Researcher: Which surface does this minibinder cover on its target, the 5-formyltetrahydrofolate cyclo-ligase of Reichenbachiella? Here are the sequences.

Target: MSQSTPIIDKKKYRTVYLRKRKMLGARDFDKKNARLLYHFHKFFDGHTSSMVHSFLSIEKNKEVNTWPLIEWLKSKSKQIVVSRCSTTSNELTHYLFEDYKQLKESKYGIPEPQNGTIVLPKDLDVVLIPLIVFDRLGQRVGYGAGYYDRFLTECSKDCVKVGLSLAPPLDEIPFTEPHDIPMDYCITPLGVYSFNP

Starting binder: MRRLSRYAERLLQEDAEEDEFELFLQRIGLERAPDLQRGEDAAWRVVYSGSDREKRRLRRRFARAYRRGPRALRELFAELEAEA

Predicted complex (target, then binder):
């Protein structure tokens, strides 16, 4: 029976793995980001995608630092798309990111685009996905609001779903929801994980 | 079977990389032993913010405990909790 492994509580996973993330010291955080950046460069050197959606990281949250990733992609003539949460519809609006003057911090300190060319999810070639922890099957635990699962359903079937993680994978997250959309790849300091391509 | 023991045996080699130990620690999955959570947190604090000397010492302690078996691993987590 029984025992053993309980039915999974996503809240418990968020609590445990966010606590571990907060333990990252500045030196180890920088080292992990540098190693992830190396693997990111190699991953995208082999891709012909042109329109890449990225989240904008907040330094204090110990998230993968997306700023050097974005700058490098721009230097390779990739078009970068970033998002703002709509105050009226509770949906994300996606903008082509051309100039830092487009950005303004939200009430929560999150940079968000205020203007620019609107981009539809179906036109994205790659989405970089934030996560707390992932597994070797391409499943992930996010921050709980479901924005990315909804967003990804609107993307084309050809859109490549790429997680970014400073932490190593679990063997298996023992639950899935019917609407969860798995990743195609996850880039980490250890290398790139590929899931059923 | 996950071949965890063969993976852990590679971690006993002096030339194993730090990242292999982090992956090992993640895979042993202490969620199944909640009474050891403080010891796990202490280990992760070293892995994520400790000095190189602390990290090497922790790795060697785990390698020795792993060779001795599950009871030694539990004792190590209890020691780490007490030292924290």
């Amino acid at each position: 029976m029984s025992q053993s492994t309980p039915i999974i509580d996503k809240k418990k996973y968020r609590t445990v793995y966010l606590r571990k993330r907060k333990m990252l010291g500045a030196r180890d955080f920088d080292k992990k980001n540098a190693r992830l950046l190396y693997h990111f460069h190699k991953f995208f050197d082999g891709h012909t995608s042109s329109m890449v959606h990225s989240f904008l990281s907040i330094e204090k949250n110990k998230e993968v630092n997306t700023w050097p990733l974005i700058e490098w992609l721009k230097s390779k003539s990739k078009q970068i798309v970033v998002s703002r949460c709509s105050t009226t519809s509770n949906e994300l609006t996606h903008y082509l990111f051309e100039d830092y003057k487009q950005l303004k911090e939200s009430k929560y300190g999150i940079p968000e685009p205020q203007n620019g060319t609107i981009v539809l999810p179906k036109d994205l070639d790659v989405v970089l996905i934030p996560l707390i922890v992932f597994d070797r099957l391409g499943q992930r635990v996010g921050y709980g609001a479901g924005y990315y699962d909804r967003f990804l359903t609107e993307c084309s079937k050809d859109c490549v779903k790429v997680g970014l993680s400073l932490a190593p994978p679990l063997d298996e997250i023992p639950f899935t929801e019917p609407h969860d959309i798995p990743m195609d790849y996850c880039i980490t300091p250890l290398g790139v994980y590929s899931f059923n391509p | 079977m996950r071949r965890l023991s063969r993976y852990a045996e590679r971690l006993l080699q002096e030339d194993a990389e730090e990242d292999e130990f982090e992956l090992f620690l993640q895979r042993i999955g202490l969620e199944r032993a909640p009474d050891l959570q403080r010891g796990e947190d202490a280990a992760w604090r070293v892995v994520y913010s400790g000095s190189d000397r602390e990290k090497r010492r922790l790795r060697r302690r785990f390698a020795r405990a792993y060779r001795r078996g599950p009871r030694a691993l539990r004792e190590l987590f209890a020691e780490l909790e007490a030292e924290a």

Modeller: It covers a helical stretch rich in lysine and arginine, from Val16 to Tyr38, and loops containing Pro168 to Asp171 and Leu190. Three binder helices make the contacts. All structures and binding effects here are computed estimates, untested by experiment.

Researcher: Take the binder edits Asp19Val, Asp41Gly and Asp52Tyr together. How does that candidate compare with the start?

Modeller: The modelled interface deteriorates sharply, leaving no reliable pose. These aspartates, one on each helix, form salt bridges with the target's Arg35, Arg19 and Arg27 respectively. Removing three charge pairs plausibly explains the loss, though their shares are unknown. The start remains the incumbent, the best design so far.

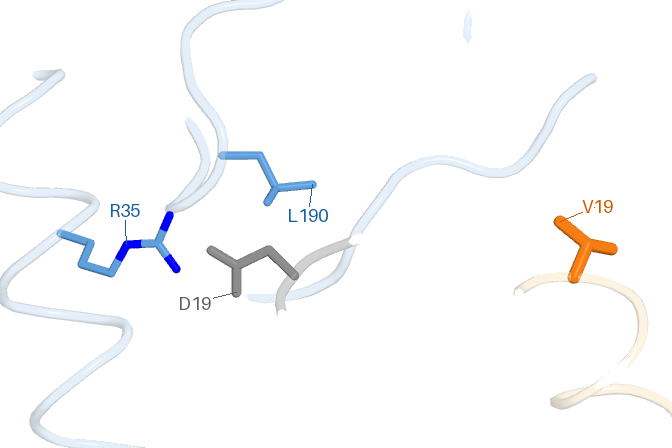
Asp19Val, overlaid on the earlier pose near target Arg35 and Leu190, with the old side chain gray, the new orange and target residues blue. Each close-up shows one of several predicted models, with close polar atoms joined by dashes; the text follows the consensus of the predictions, so the two can differ.

Researcher: What about Glu18Ile, Arg32Gln and Tyr48Phe?

Modeller: This modelled interface deteriorates badly, and the binder's placement becomes uncertain. In the first helix, Glu18 pairs with target Lys31, while binder Arg32 only grazes Thr5. Tyr48, in the second, lies against target Lys20, Met23, Leu24 and Lys32. Isoleucine removes a charge and phenylalanine a hydroxyl, but no single edit can be blamed.

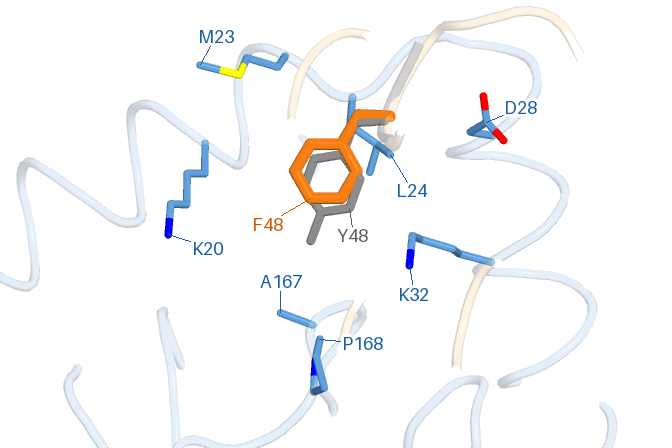
Tyr48Phe, with target residues including Lys20, Met23, Leu24 and Lys32.

Researcher: And Arg2Gln, Leu23Phe and Lys55Leu?

Modeller: They cause a large deterioration in the modelled interface, with no dependable arrangement. Binder Arg2 has no lasting contact, Leu23 rests on target Pro168, and Lys55 pairs with target Asp28 despite the nearby positive Arg27. Crowding at the proline or loss of that salt bridge could be responsible.

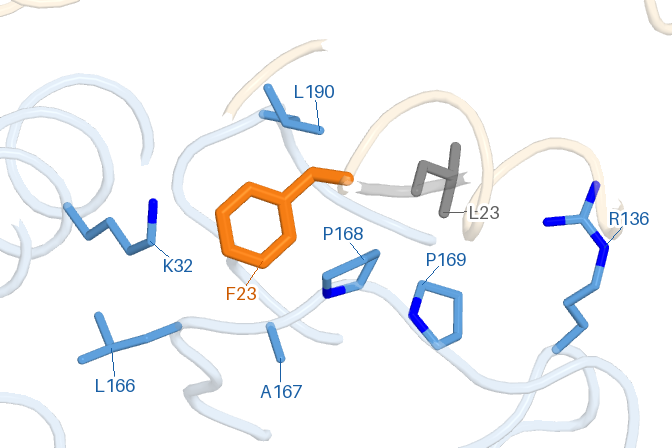
Leu23Phe, with target residues including Pro168, Pro169 and Leu190.

Researcher: How does the candidate with Arg27Glu, Glu40Gln and Arg45Lys fare?

Modeller: The modelled interface improves greatly, and this becomes the incumbent. Binder Arg27 pairs with target Asp171 while sitting near the like-charged Arg136; glutamate reverses that, pairing with Arg136 beside Asp171. On the second helix, Gln40 gives up a salt bridge to target Lys20, and Lys45 keeps only a light touch on Met23. Binder Gln26 gains a hydrogen bond to Lys20, while Glu18 and Lys55 acquire like-charged neighbours. These mixed changes don't readily explain so large a gain.

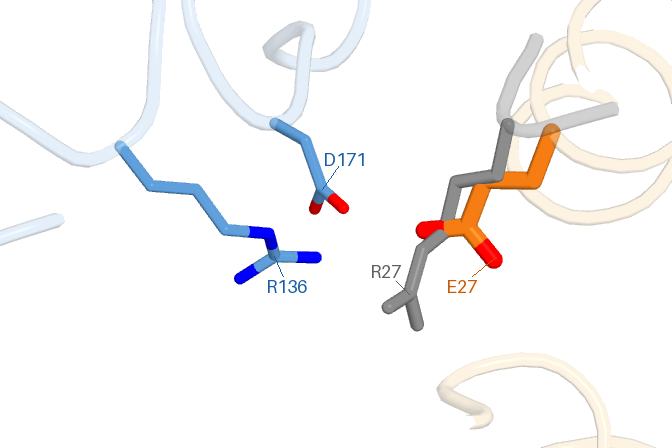
Arg27Glu, with target Arg136 and Asp171.

Researcher: From that incumbent, what does Tyr48Asn do alone?

Modeller: The modelled interface deteriorates severely, and no convincing pose survives. The binder's tyrosine spans target Met23, Leu24 and the hydrocarbon stems of Lys20 and Lys32, while its backbone hydrogen-bonds to that of Gly25. Small, polar asparagine probably cannot cover the same surface.

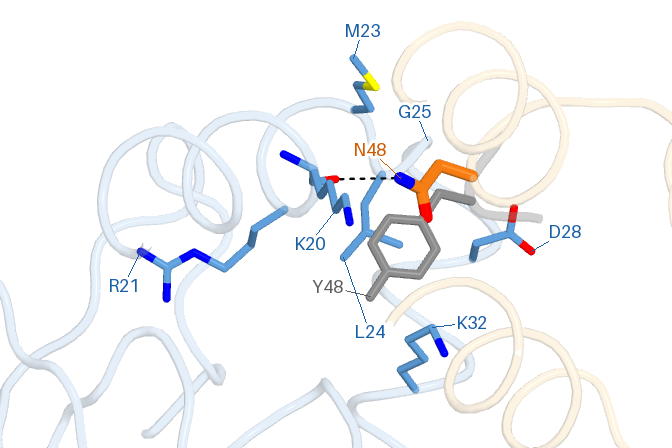
Tyr48Asn, with target residues including Lys20, Met23, Leu24 and Gly25.

Researcher: Suppose the binder takes Gln26Leu, Asp52Asn and Lys55Ala.

Modeller: Then the modelled interface deteriorates greatly, with its geometry unresolved. Gln26 hydrogen-bonds to target Lys20 and the Pro169 backbone, and leans on Leu170. Leucine's side chain cannot make such bonds. The other edits neutralize the third helix's partners for target Arg27 and Asp28, so several polar losses may add up.

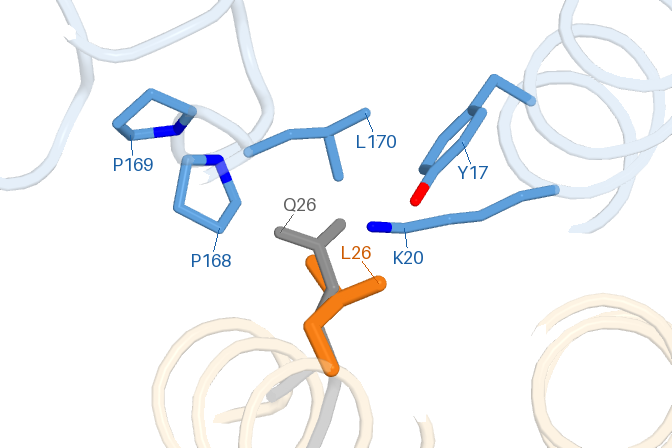
Gln26Leu, with target residues including Lys20, Pro169 and Leu170.

Researcher: What happens with just Gln37Leu?

Modeller: The modelled interface deteriorates. Gln37, on the binder's second helix, brushes target Val16 and Arg19, whereas leucine makes no persistent contact. A polar group may suit this edge better, although such faint contacts explain little.

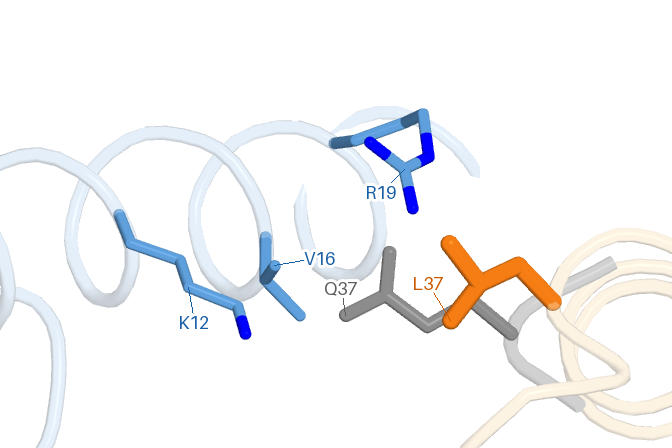
Gln37Leu, with target Lys12, Val16 and Arg19.

Researcher: And Ser49Asp, in the loop after that helix?

Modeller: It leads to a plain deterioration of the modelled interface. The binder's serine hydrogen-bonds to the backbone of target Met23; aspartate instead rests against Gly25, and binder Leu23 loses contact with target Leu190. Serine's hydroxyl can donate a hydrogen bond and a carboxylate cannot, which may be the difference.

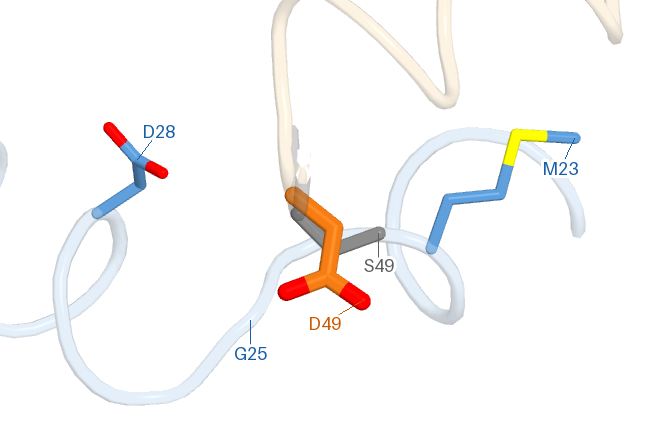
Ser49Asp, with target Met23, Gly25 and Asp28.

Researcher: Does combining Leu23Tyr, Gln26Leu and Gln37Lys change things?

Modeller: Yes, the modelled interface deteriorates markedly, and the binder finds no trustworthy position. Tyrosine adds bulk where Leu23 meets target Pro168 and Leu190, leucine removes Gln26's hydrogen-bonding amide, and lysine brings positive charge near target Arg19. Both candidates containing Gln26Leu fare poorly, but neither isolates it.

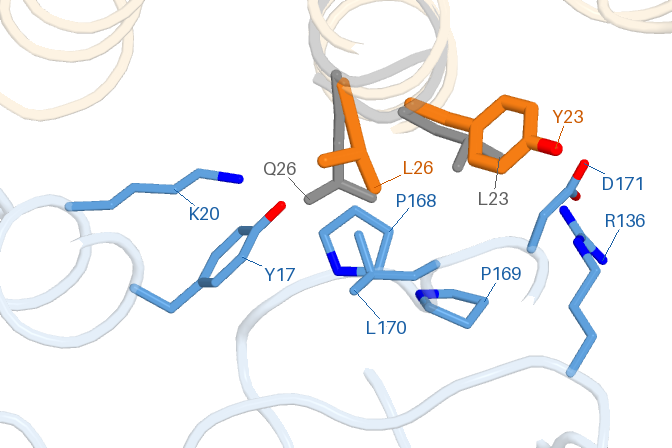
Leu23Tyr and Gln26Leu, overlaid on the earlier pose, with target residues including Lys20, Pro168, Pro169 and Leu170.

Researcher: What if Glu27Arg restores the binder's original residue there?

Modeller: The modelled interface improves, giving a new incumbent that retains Gln40 and Lys45. Arginine trades the salt bridge with target Arg136 for one with Asp171, with no close approach to Arg136 this time. Binder Trp44 gains contact with target Tyr17, although binder Glu31 now sits near the like-charged Asp171. The earlier gain therefore seems to come from Glu40Gln, Arg45Lys or both.

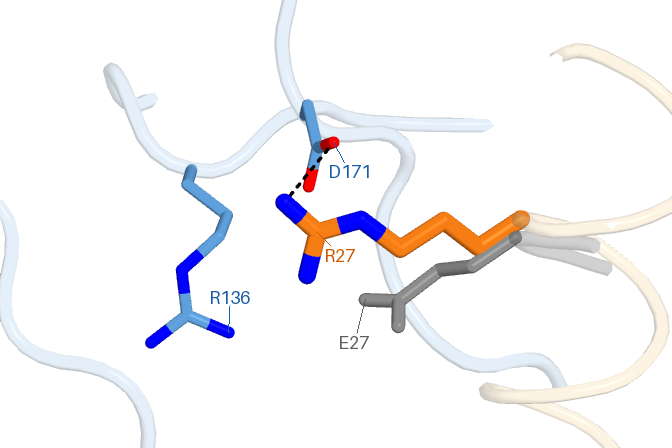
Glu27Arg, with target Arg136 and Asp171.

Researcher: How does Glu22Tyr compare with that incumbent?

Modeller: Its modelled interface deteriorates steeply, without a credible pose. Glu22, on the binder's first helix, forms salt bridges with both target Lys20 and Lys32 and lies against Pro168. A neutral ring presumably leaves those lysines short of a countercharge.

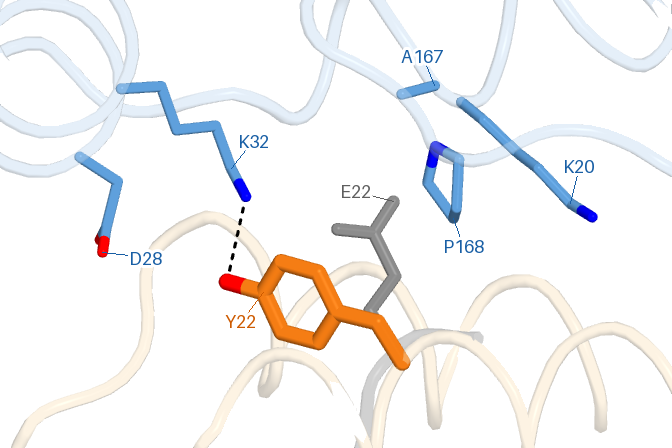
Glu22Tyr, with target residues including Lys20, Lys32 and Pro168.

Researcher: And Glu22Phe?

Modeller: Again the modelled interface deteriorates heavily and the placement is unclear. Phenylalanine cannot pair with either target lysine. Since the ring does poorly with or without a hydroxyl, lost charge or added bulk is the likelier cause.

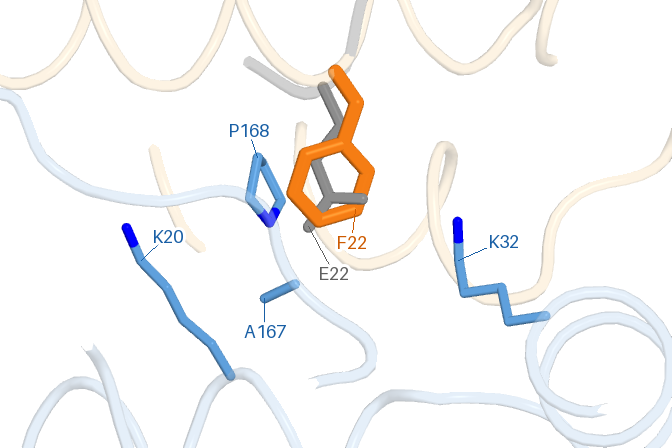
Glu22Phe, with target Lys20, Lys32, Ala167 and Pro168.

Researcher: What comes of Leu12Trp, Leu23Tyr and Tyr48Ser together?

Modeller: A major deterioration of the modelled interface. Trp12 loses leucine's contact with target Tyr38, while Tyr23 keeps Pro168 and adds Pro169. Ser48 retains target Met23, Leu24 and the backbone bond to Gly25, but loses Lys20 and Lys32. Binder Trp44 gains target Met23, yet Glu22 and Gln26 both let go of Lys20. Weakened contacts around that lysine may matter, though the edits' effects cannot be separated.

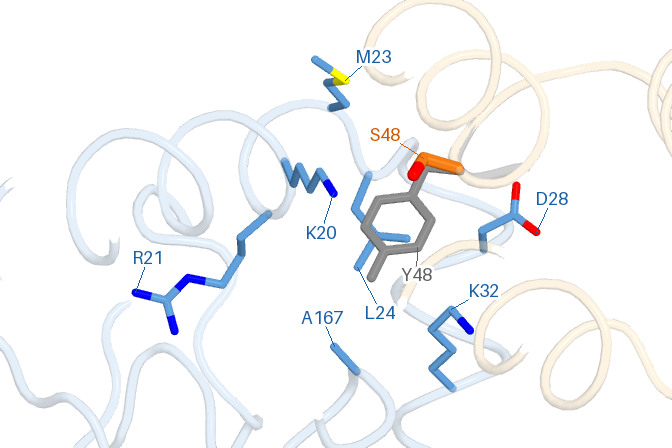
Tyr48Ser, with target residues including Lys20, Met23, Leu24 and Lys32.

Researcher: Consider Asp19Glu, Gln26Asp and Trp44Leu.

Modeller: With those, the modelled interface deteriorates drastically and no pose is well supported. Binder Asp19 pairs with target Lys32 and Arg35; glutamate keeps the charge but changes its reach. Aspartate at 26 is shorter than glutamine and lacks its hydrogen-bond donor. Leucine offers less surface than Trp44, which covers target Val16, Tyr17 and Lys20. Any of these could contribute.

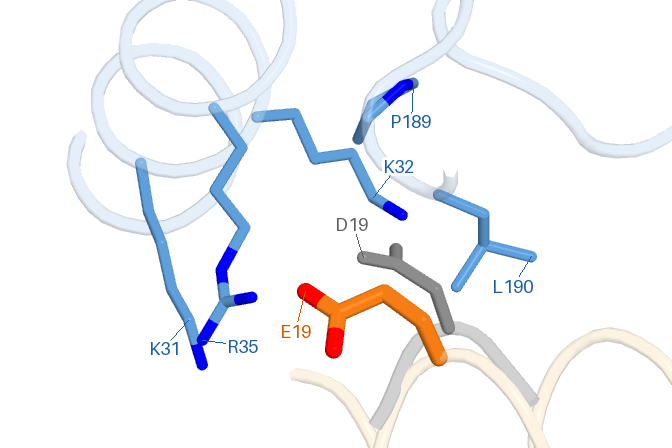
Asp19Glu, with target residues including Lys32, Arg35 and Leu190.

Researcher: What does Glu22Leu do?

Modeller: The modelled interface deteriorates substantially. Leucine still touches target Pro168, but both lysine salt bridges disappear. Binder Asp41 picks up target Lys20, while Gln26 loses its bond to it, Trp44 leaves Val16, and binder Arg27 approaches the like-charged Arg136. With leucine and both aromatics faring poorly, missing negative charge is the simplest shared explanation.

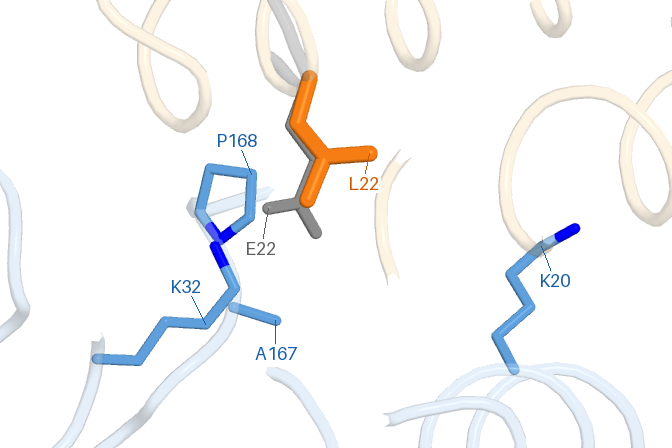
Glu22Leu, with target Lys20, Lys32, Ala167 and Pro168.

Researcher: Which design is best overall?

Modeller: The incumbent that follows Glu27Arg. It differs from the start only by Glu40Gln and Arg45Lys, and its modelled interface is greatly improved and confidently predicted.

Final binder: MRRLSRYAERLLQEDAEEDEFELFLQRIGLERAPDLQRGQDAAWKVVYSGSDREKRRLRRRFARAYRRGPRALRELFAELEAEA

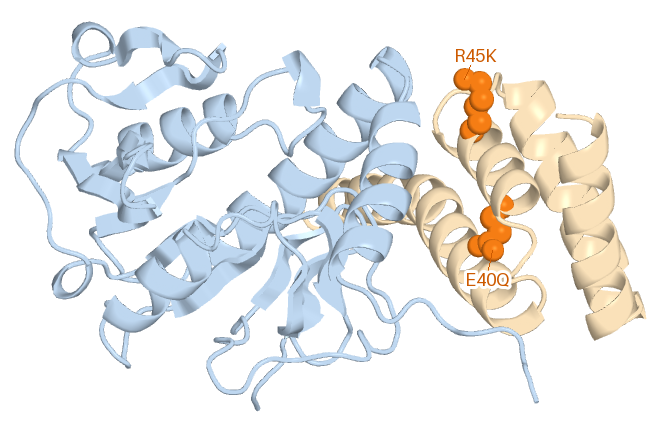
The final complex, with the target pale blue, the binder pale orange and side chains differing from the start as orange spheres.

Researcher: So what does this target want from a binder?

Modeller: The predictions favor acidic side chains facing its basic helices, most clearly binder Glu22 between target Lys20 and Lys32. Binder Asp15, Glu18, Asp19, Asp41 and Asp52 supply further salt bridges, though none is tested alone. More acid is not always favored: the best design has neutral glutamine at 40, alongside Lys45, and arginine outperforms glutamate at 27, opposite target Asp171.

They also favor a broad aromatic side chain at binder position 48, over target Met23 and Leu24, a small hydrogen-bond donor at 49, and glutamine over leucine at 37. Evidence for keeping binder Trp44 against the helix, Leu23 on target Pro168 and Gln26 linking Lys20 to the Pro169 backbone comes only from contacts and combined edits. Above all, the predictions advise against shrinking Tyr48 or trading charged and hydrogen-bonding contacts for hydrophobic bulk.